The target is a DUF6438 domain-containing protein from Snuella, or possibly one domain of it.

Target sequence: MNLASYFKNNHKELPKLSEAFIKLSKGKSLNGCPVFDLWLFENGHVIYHGIDNVEKTGTYNGSVPQETIEKLKTCLNSIKPEDIGEAKGRDKALSILKTPNKKIVFQASKTKRSLYEINKVLEYIAENI

Starting nanobody (VHH), numbered sequentially along the chain: QVQLQESGGGLVQAGGSLRLSCAASGRALSKYTIGWFRQAPGKEREFVAAIVLGIDLTYDADSVKGRFAISRDNAKNTVYLQMNSLKPEDTAVYYCAAMRALTGGLTAANFAYWGQGTQVTVSS

The two are predicted to dock like this:
Amino acid sequence: MNLASYFKNNHKELPKLSEAFIKLSKGKSLNGCPVFDLWLFENGHVIYHGIDNVEKTGTYNGSVPQETIEKLKTCLNSIKPEDIGEAKGRDKALSILKTPNKKIVFQASKTKRSLYEINKVLEYIAENI
Amino acid sequence: QVQLQESGGGLVQAGGSLRLSCAASGRALSKYTIGWFRQAPGKEREFVAAIVLGIDLTYDADSVKGRFAISRDNAKNTVYLQMNSLKPEDTAVYYCAAMRALTGGLTAANFAYWGQGTQVTVSS
Repeated sequence: MNLASYFKNNHKELPKLSEAFIKLSKGKSLNGCPVFDLWLFENGHVIYHGIDNVEKTGTYNGSVPQETIEKLKTCLNSIKPEDIGEAKGRDKALSILKTPNKKIVFQASKTKRSLYEINKVLEYIAENI
Repeated sequence: QVQLQESGGGLVQAGGSLRLSCAASGRALSKYTIGWFRQAPGKEREFVAAIVLGIDLTYDADSVKGRFAISRDNAKNTVYLQMNSLKPEDTAVYYCAAMRALTGGLTAANFAYWGQGTQVTVSS
């Protein structure tokens, strides 16, 4: 079931994915890391789409506490360029963090401080949806 | 199934400190959020603090921010609530509770497992 079909079949008002306050995308890699997209909305709603090397493939819907959204906003505002690290090695997955104002391309193993914390929380949400 | 047992409650003077413990047991505890709630006589249960065991992410209510700290012991499945600068209005029965992952709001309705509670009394 694709994302649009899921929301129509459940008779719910669909959030526009472009309105997500954070999108995390995990790309393919030679070492078989999880491949998925995750959207978080300011009201705590979560949309997850598992693609490859994940326990759950397909589209899932959930929610997180508003306090989690607030913590993520604080971390986003605290990201410094040195937190990103340098992406090296073609056998490691690239991650993309998108917000309305920012797009950050990174490797999860190279992140520090606020970006590390953001990625850790988002991966936890994806793994446990 | 998660089982929770609180300990460490008691009587303490205003301005004092107390540490509550919540011993947790069950499978896959790293997939749970452990929280503390409290209930004063005649009031509804209110959220105090929580920790997401898998990633040690913590939350605290505004009413206790800066005074209470939630933490855990990695070697034991025990969550602690350190309570400092205690006030008479902190007097309540404190409950340890658990919910799967990080689903929904940090309200009592979202927590599926509960301890028996421990009394904390703060005297003037």

All structures and binding outcomes described here are computed predictions, not measurements.

The first mutant carries G54V in CDR2 and is predicted to bind far worse than the starting nanobody, which remains the reference for comparison. G54 makes only glancing contact with Y124, on a target helix, and with valine in its place the nanobody cannot be reliably positioned on the target. Glycine fits tight spaces and allows backbone angles that a branched residue resists, so the loop may depend on either property.

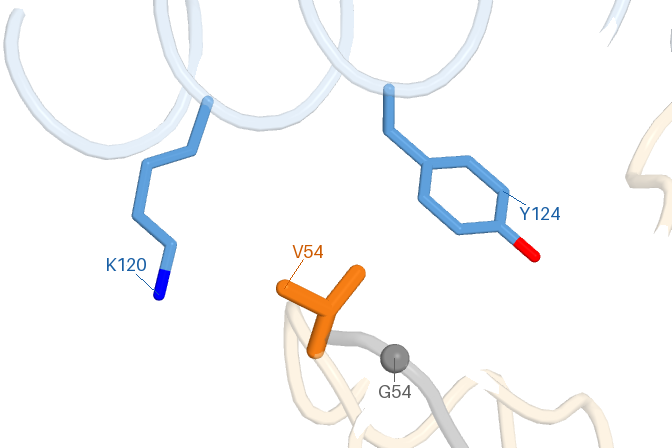
G54V near target residues K120 and Y124, with the old side chain in gray, the new one in orange and the target's residues in blue. In every panel, a dashed line is a polar contact in that particular model; some don't hold up in repeat predictions, and the text doesn't count them.

The calculation strongly disfavors L102F, in CDR3. The leucine rests against the target's P65 and Y124, bridging a loop and a helix, whereas the phenylalanine mutant has no dependable binding geometry. Both side chains are hydrophobic, which suggests that this spot selects for size and shape as well. A flat, rigid ring may not settle where leucine does.

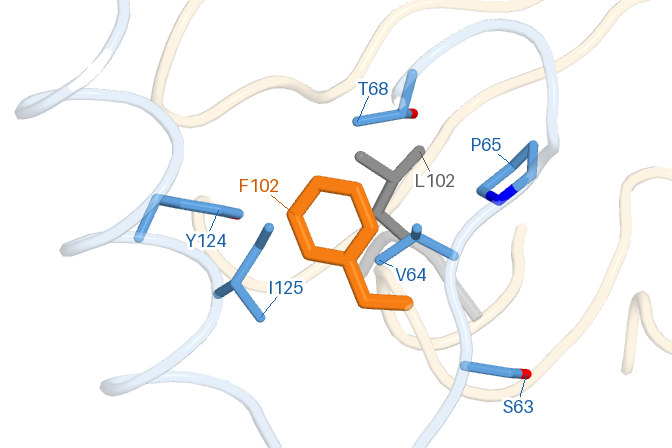
L102F amid target residues S63, V64, P65, T68, Y124 and I125.

One position earlier in CDR3, A101R is predicted to bind much worse. The alanine's methyl group lies against N128 of the target. Arginine could in principle hydrogen-bond to an asparagine, but no convincing complex emerges. A long, charged side chain is probably hard to accommodate where a small one already reaches the target.

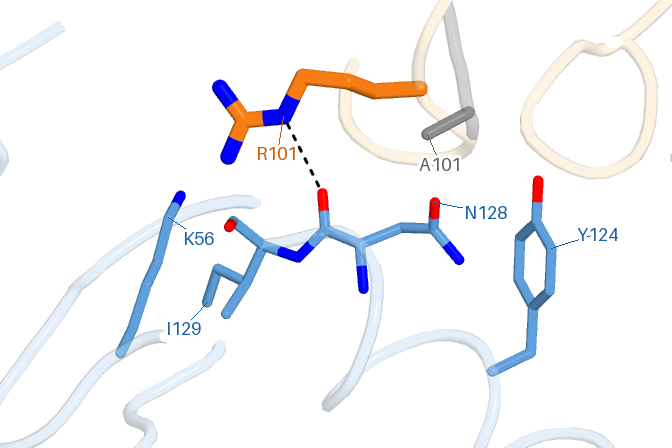
A101R with target residues K56, Y124, N128 and I129.

L106S, also in CDR3, is heavily disfavored by the calculation. The leucine covers the target's P65 and E67, and with serine the model loses confidence in how the proteins meet. A proline ring and the carbon stem of a glutamate both offer nonpolar surface, so the likely cost is the loss of a side chain that fits over them.

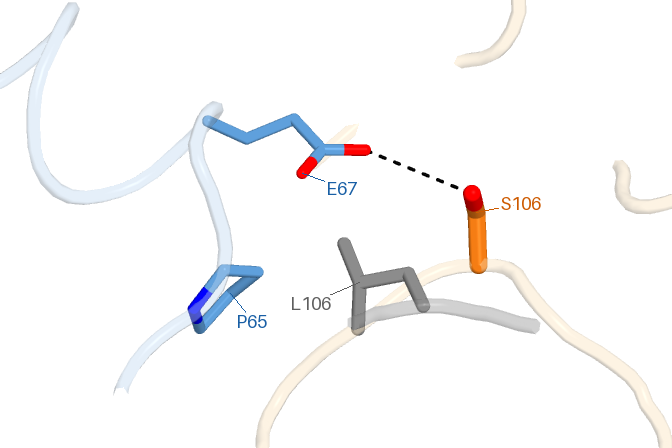
L106S beside target residues P65 and E67.

The CDR2 mutant Y59L is predicted to bind better. The tyrosine lies along E67, T68 and K71 of a target helix and forms a hydrogen bond with T68. Leucine keeps the contacts with E67 and T68 but gives up both the hydrogen bond and the contact with K71, so the contacts alone do not explain the gain. A smaller, more flexible side chain may sit more comfortably on this helix, and a hydrogen bond near solvent can be worth little because water offers the same partnership. Y59L is kept, and this mutant becomes the reference.

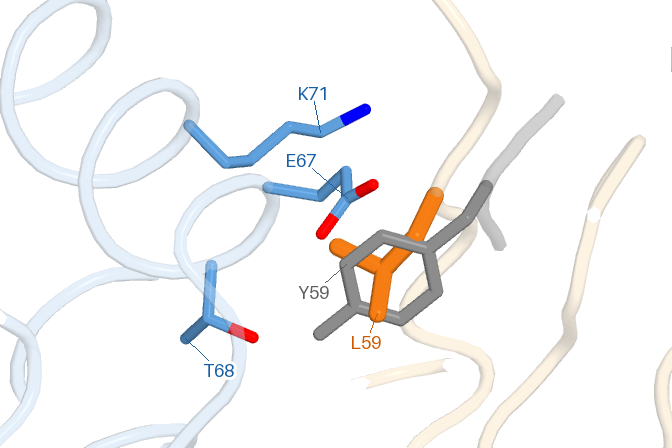
Y59L alongside target residues E67, T68 and K71.

Adding I55Y in CDR2 gives a mutant predicted to bind far worse than the new reference. The isoleucine nestles against the target's K120, V121 and Y124, while its backbone forms a hydrogen bond with K120. With tyrosine, no trustworthy arrangement of the complex is found. The larger ring may push the loop away from the helix, which would disturb the packing and the backbone bond together.

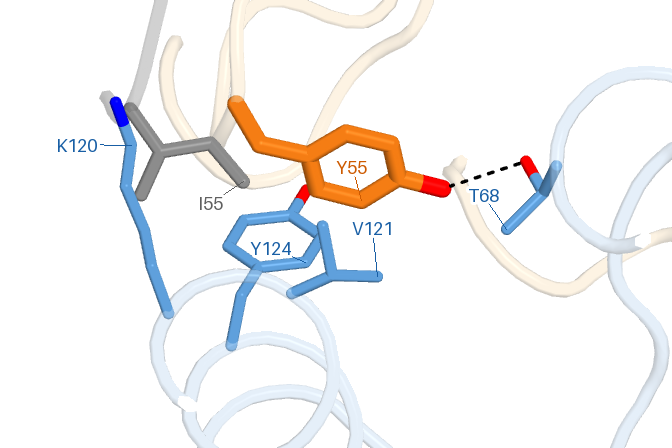
I55Y among target residues T68, K120, V121 and Y124.

The calculation disfavors L106V in CDR3 by a wide margin. Leucine's contacts with the target's P65 and E67 give way to an uncertain placement of the whole nanobody. Valine preserves the hydrophobic character that serine removed, but it is shorter than leucine and branches closer to the backbone. Being nonpolar appears insufficient here without the right reach or shape.

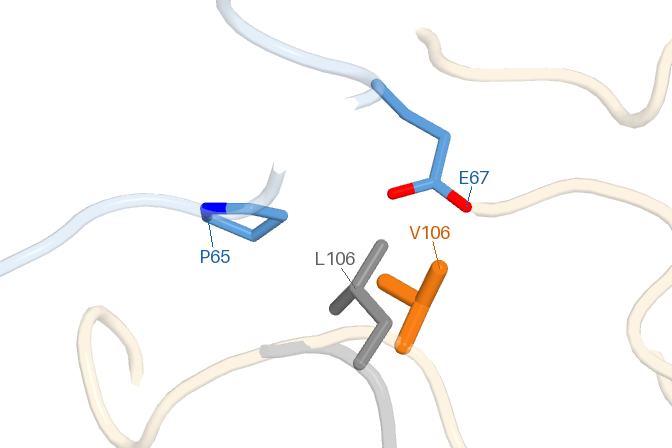
L106V next to target residues P65 and E67.

With T103Y in CDR3, the nanobody is predicted to bind worse. The threonine only grazes the target's S63, while the tyrosine reaches I129 at the far end of the target chain. That new contact does not account for the decline. One possibility is that the ring's hydroxyl, which needs water or a polar partner, keeps it from settling well against nonpolar surface. The reference retains T103.

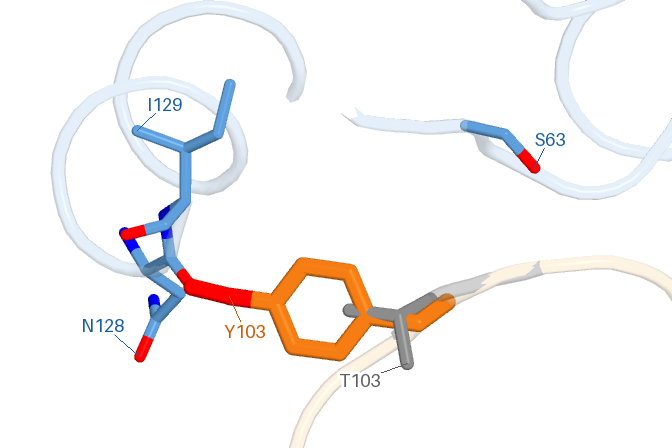
T103Y with target residues S63, N128 and I129.

L102N in CDR3 is strongly disfavored by the calculation. In the current reference, L102 leans mainly on the target's P65, and the asparagine mutant yields no credible docked structure. Asparagine is close to leucine in size and branching but ends in a polar amide, which a proline ring cannot satisfy with hydrogen bonds. Together with L102F, this suggests that the position needs both a suitable shape and a nonpolar surface.

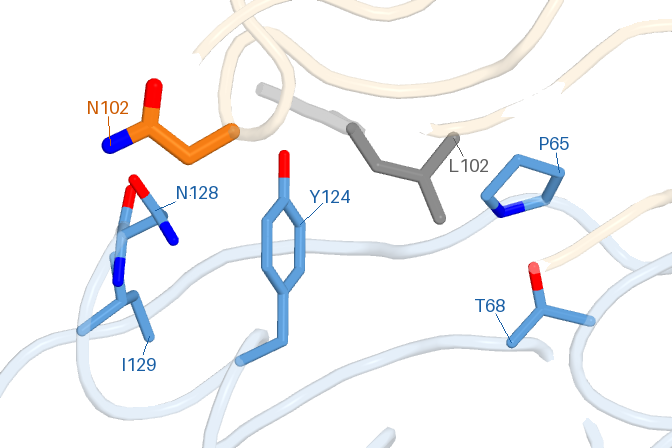
L102N, overlaid on the reference pose, with target residues P65, T68, Y124, N128 and I129.

The CDR2 mutant L57I is predicted to bind much worse. L57 spans two target helices, touching K71 on one and V121 on the other, and with isoleucine the binding mode becomes uncertain. The two amino acids have identical atoms, but isoleucine branches at the first side-chain carbon and leucine at the second. Moving that bulk toward the backbone may spoil the fit between the helices or alter the nanobody's local conformation.

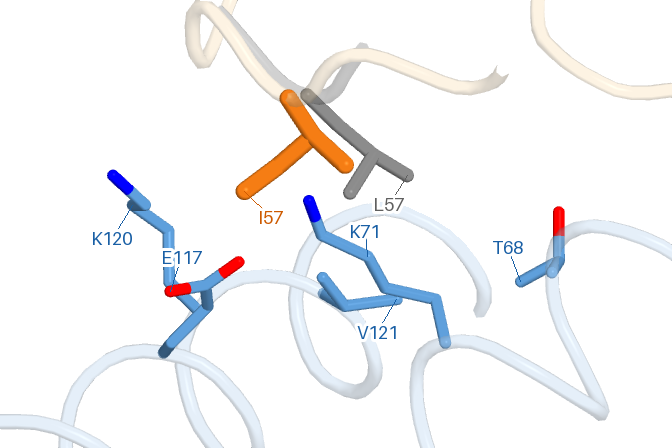
L57I amid target residues T68, K71, E117, K120 and V121.

For G105F in CDR3, the calculation is again strongly unfavorable. The glycine just brushes the target's P65, and the phenylalanine finds no consistent contact with the target. Aromatic rings often stack well on proline, but that opportunity is not realized here. The substitution may instead distort the loop between two useful nanobody residues: G104, whose backbone hydrogen-bonds to the target's S63, and L106.

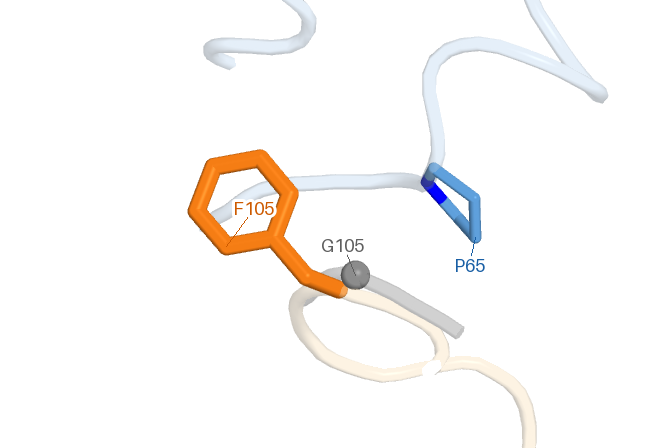
G105F near target residue P65.

L106I in CDR3 leaves the nanobody predicted to bind far worse. Where leucine lies over the target's P65 and E67, isoleucine supports no well-defined complex. Unlike serine and valine, it matches leucine in both volume and hydrophobicity. The result therefore points to leucine's particular shape, or to the loop conformation it permits, as the feature that matters.

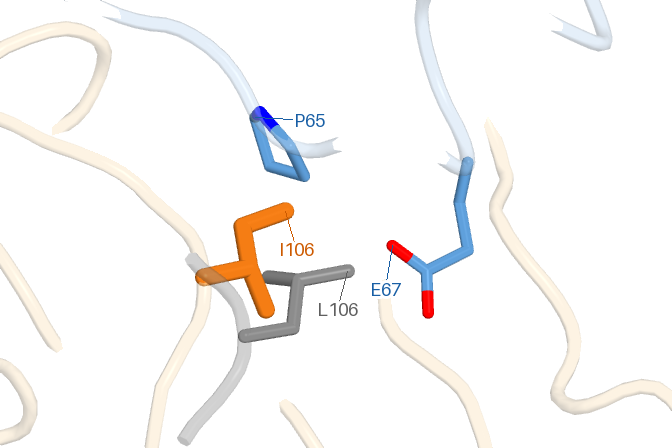
L106I, superimposed on the reference pose, with target residues P65 and E67.

At the same position, L106D is sharply disfavored by the calculation. The leucine's contacts with the target's P65 and E67 are again replaced by an unreliable model. Aspartate branches at the same carbon as leucine, but it is shorter and would bring a negative charge toward E67. Repulsion may add to the damage, although the neutral substitutions suggest that losing leucine's fit is enough.

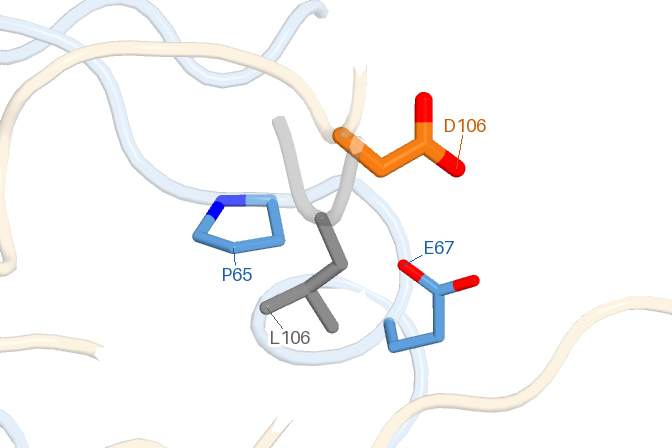
L106D beside target residues P65 and E67.

The CDR3 mutant L102S is also predicted to bind far worse. The leucine sits against the target's P65, and with serine the nanobody has no clear placement. Serine is small and polar, so it probably leaves that nonpolar surface uncovered. Larger, similarly sized and smaller replacements have all been disfavored, consistent with a close match between leucine and this site.

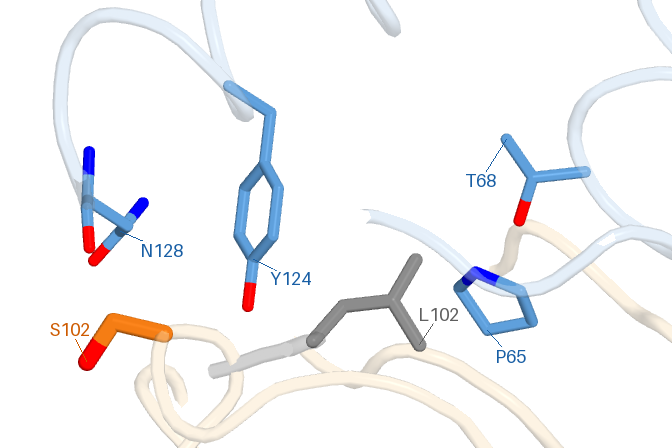
L102S, laid over the reference pose, with target residues P65, T68, Y124 and N128.

T103F in CDR3 is favored by the calculation. In place of threonine's slight touch on the target's S63, phenylalanine fits against V64, I125, N128 and I129, a largely hydrophobic patch where a target loop meets the end of a helix. Burying a nonpolar ring there is a plausible source of the gain. Tyrosine differs only by a hydroxyl, yet it reached just I129 and was disfavored, which suggests that the patch has no room or no partner for that group. In this model, the nanobody's framework residue D62 also comes close to the target's E70, a potentially repulsive pairing of negative charges that does not cancel the improvement. T103F is kept.

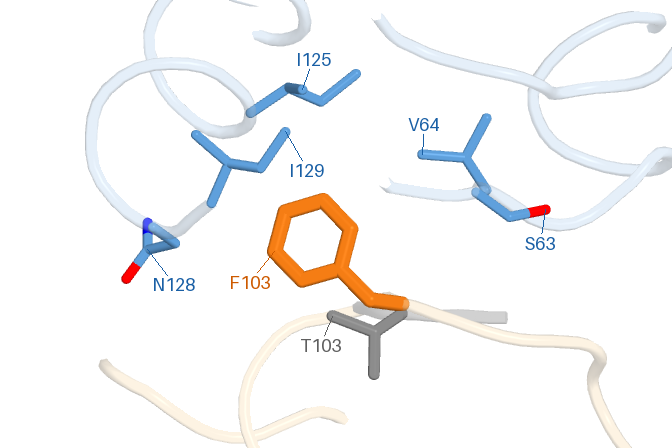
T103F with target residues S63, V64, I125, N128 and I129.

The best design overall combines Y59L and T103F. It is predicted to bind far better than the starting nanobody, with moderate confidence in the modelled interface.

Final nanobody sequence: QVQLQESGGGLVQAGGSLRLSCAASGRALSKYTIGWFRQAPGKEREFVAAIVLGIDLTLDADSVKGRFAISRDNAKNTVYLQMNSLKPEDTAVYYCAAMRALFGGLTAANFAYWGQGTQVTVSS

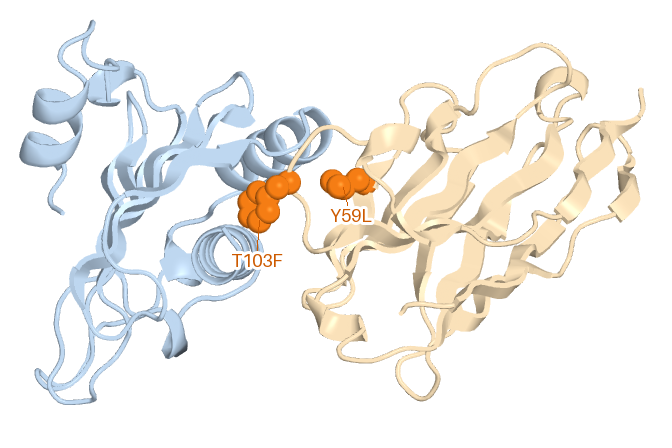
The complete final complex, with the target in pale blue, the nanobody in pale orange and the substituted side chains, L59 and F103, as orange spheres.

Against this target, the predictions favor closely fitted nonpolar side chains supported by backbone hydrogen bonds. In CDR2, V52 meets the target's Y124, I55 covers K120, V121 and Y124, and L57 bridges K71 and V121. Hydrogen bonds tie the nanobody's I55 and T58 to the target's K120 and K71, respectively. At nanobody position 59, leucine is preferred to tyrosine, and in the final model it rests on the target's E67.

In CDR3, the predictions favor a small A101 against the target's N128, leucine at 102 against P65, and leucine at 106 over P65 and E67. The nanobody's G104 pairs backbone to backbone with the target's S63. Position 103, which contributes little contact as threonine, does best among the residues tried as phenylalanine, filling the target patch formed by V64, I125, N128 and I129.

The changes to avoid in the nanobody, according to the predictions, are added bulk at G54, I55, A101 and G105, a phenylalanine at 102, polar replacements for L102 or L106, and a hydroxyl on the ring at 103. Even swaps that look conservative, such as isoleucine at 57 or isoleucine and valine at 106, are strongly disfavored. Hydrophobic side chains are favored where their shape matches the target surface, and the clearest new contacts come from a position that was near a nonpolar patch without yet using it.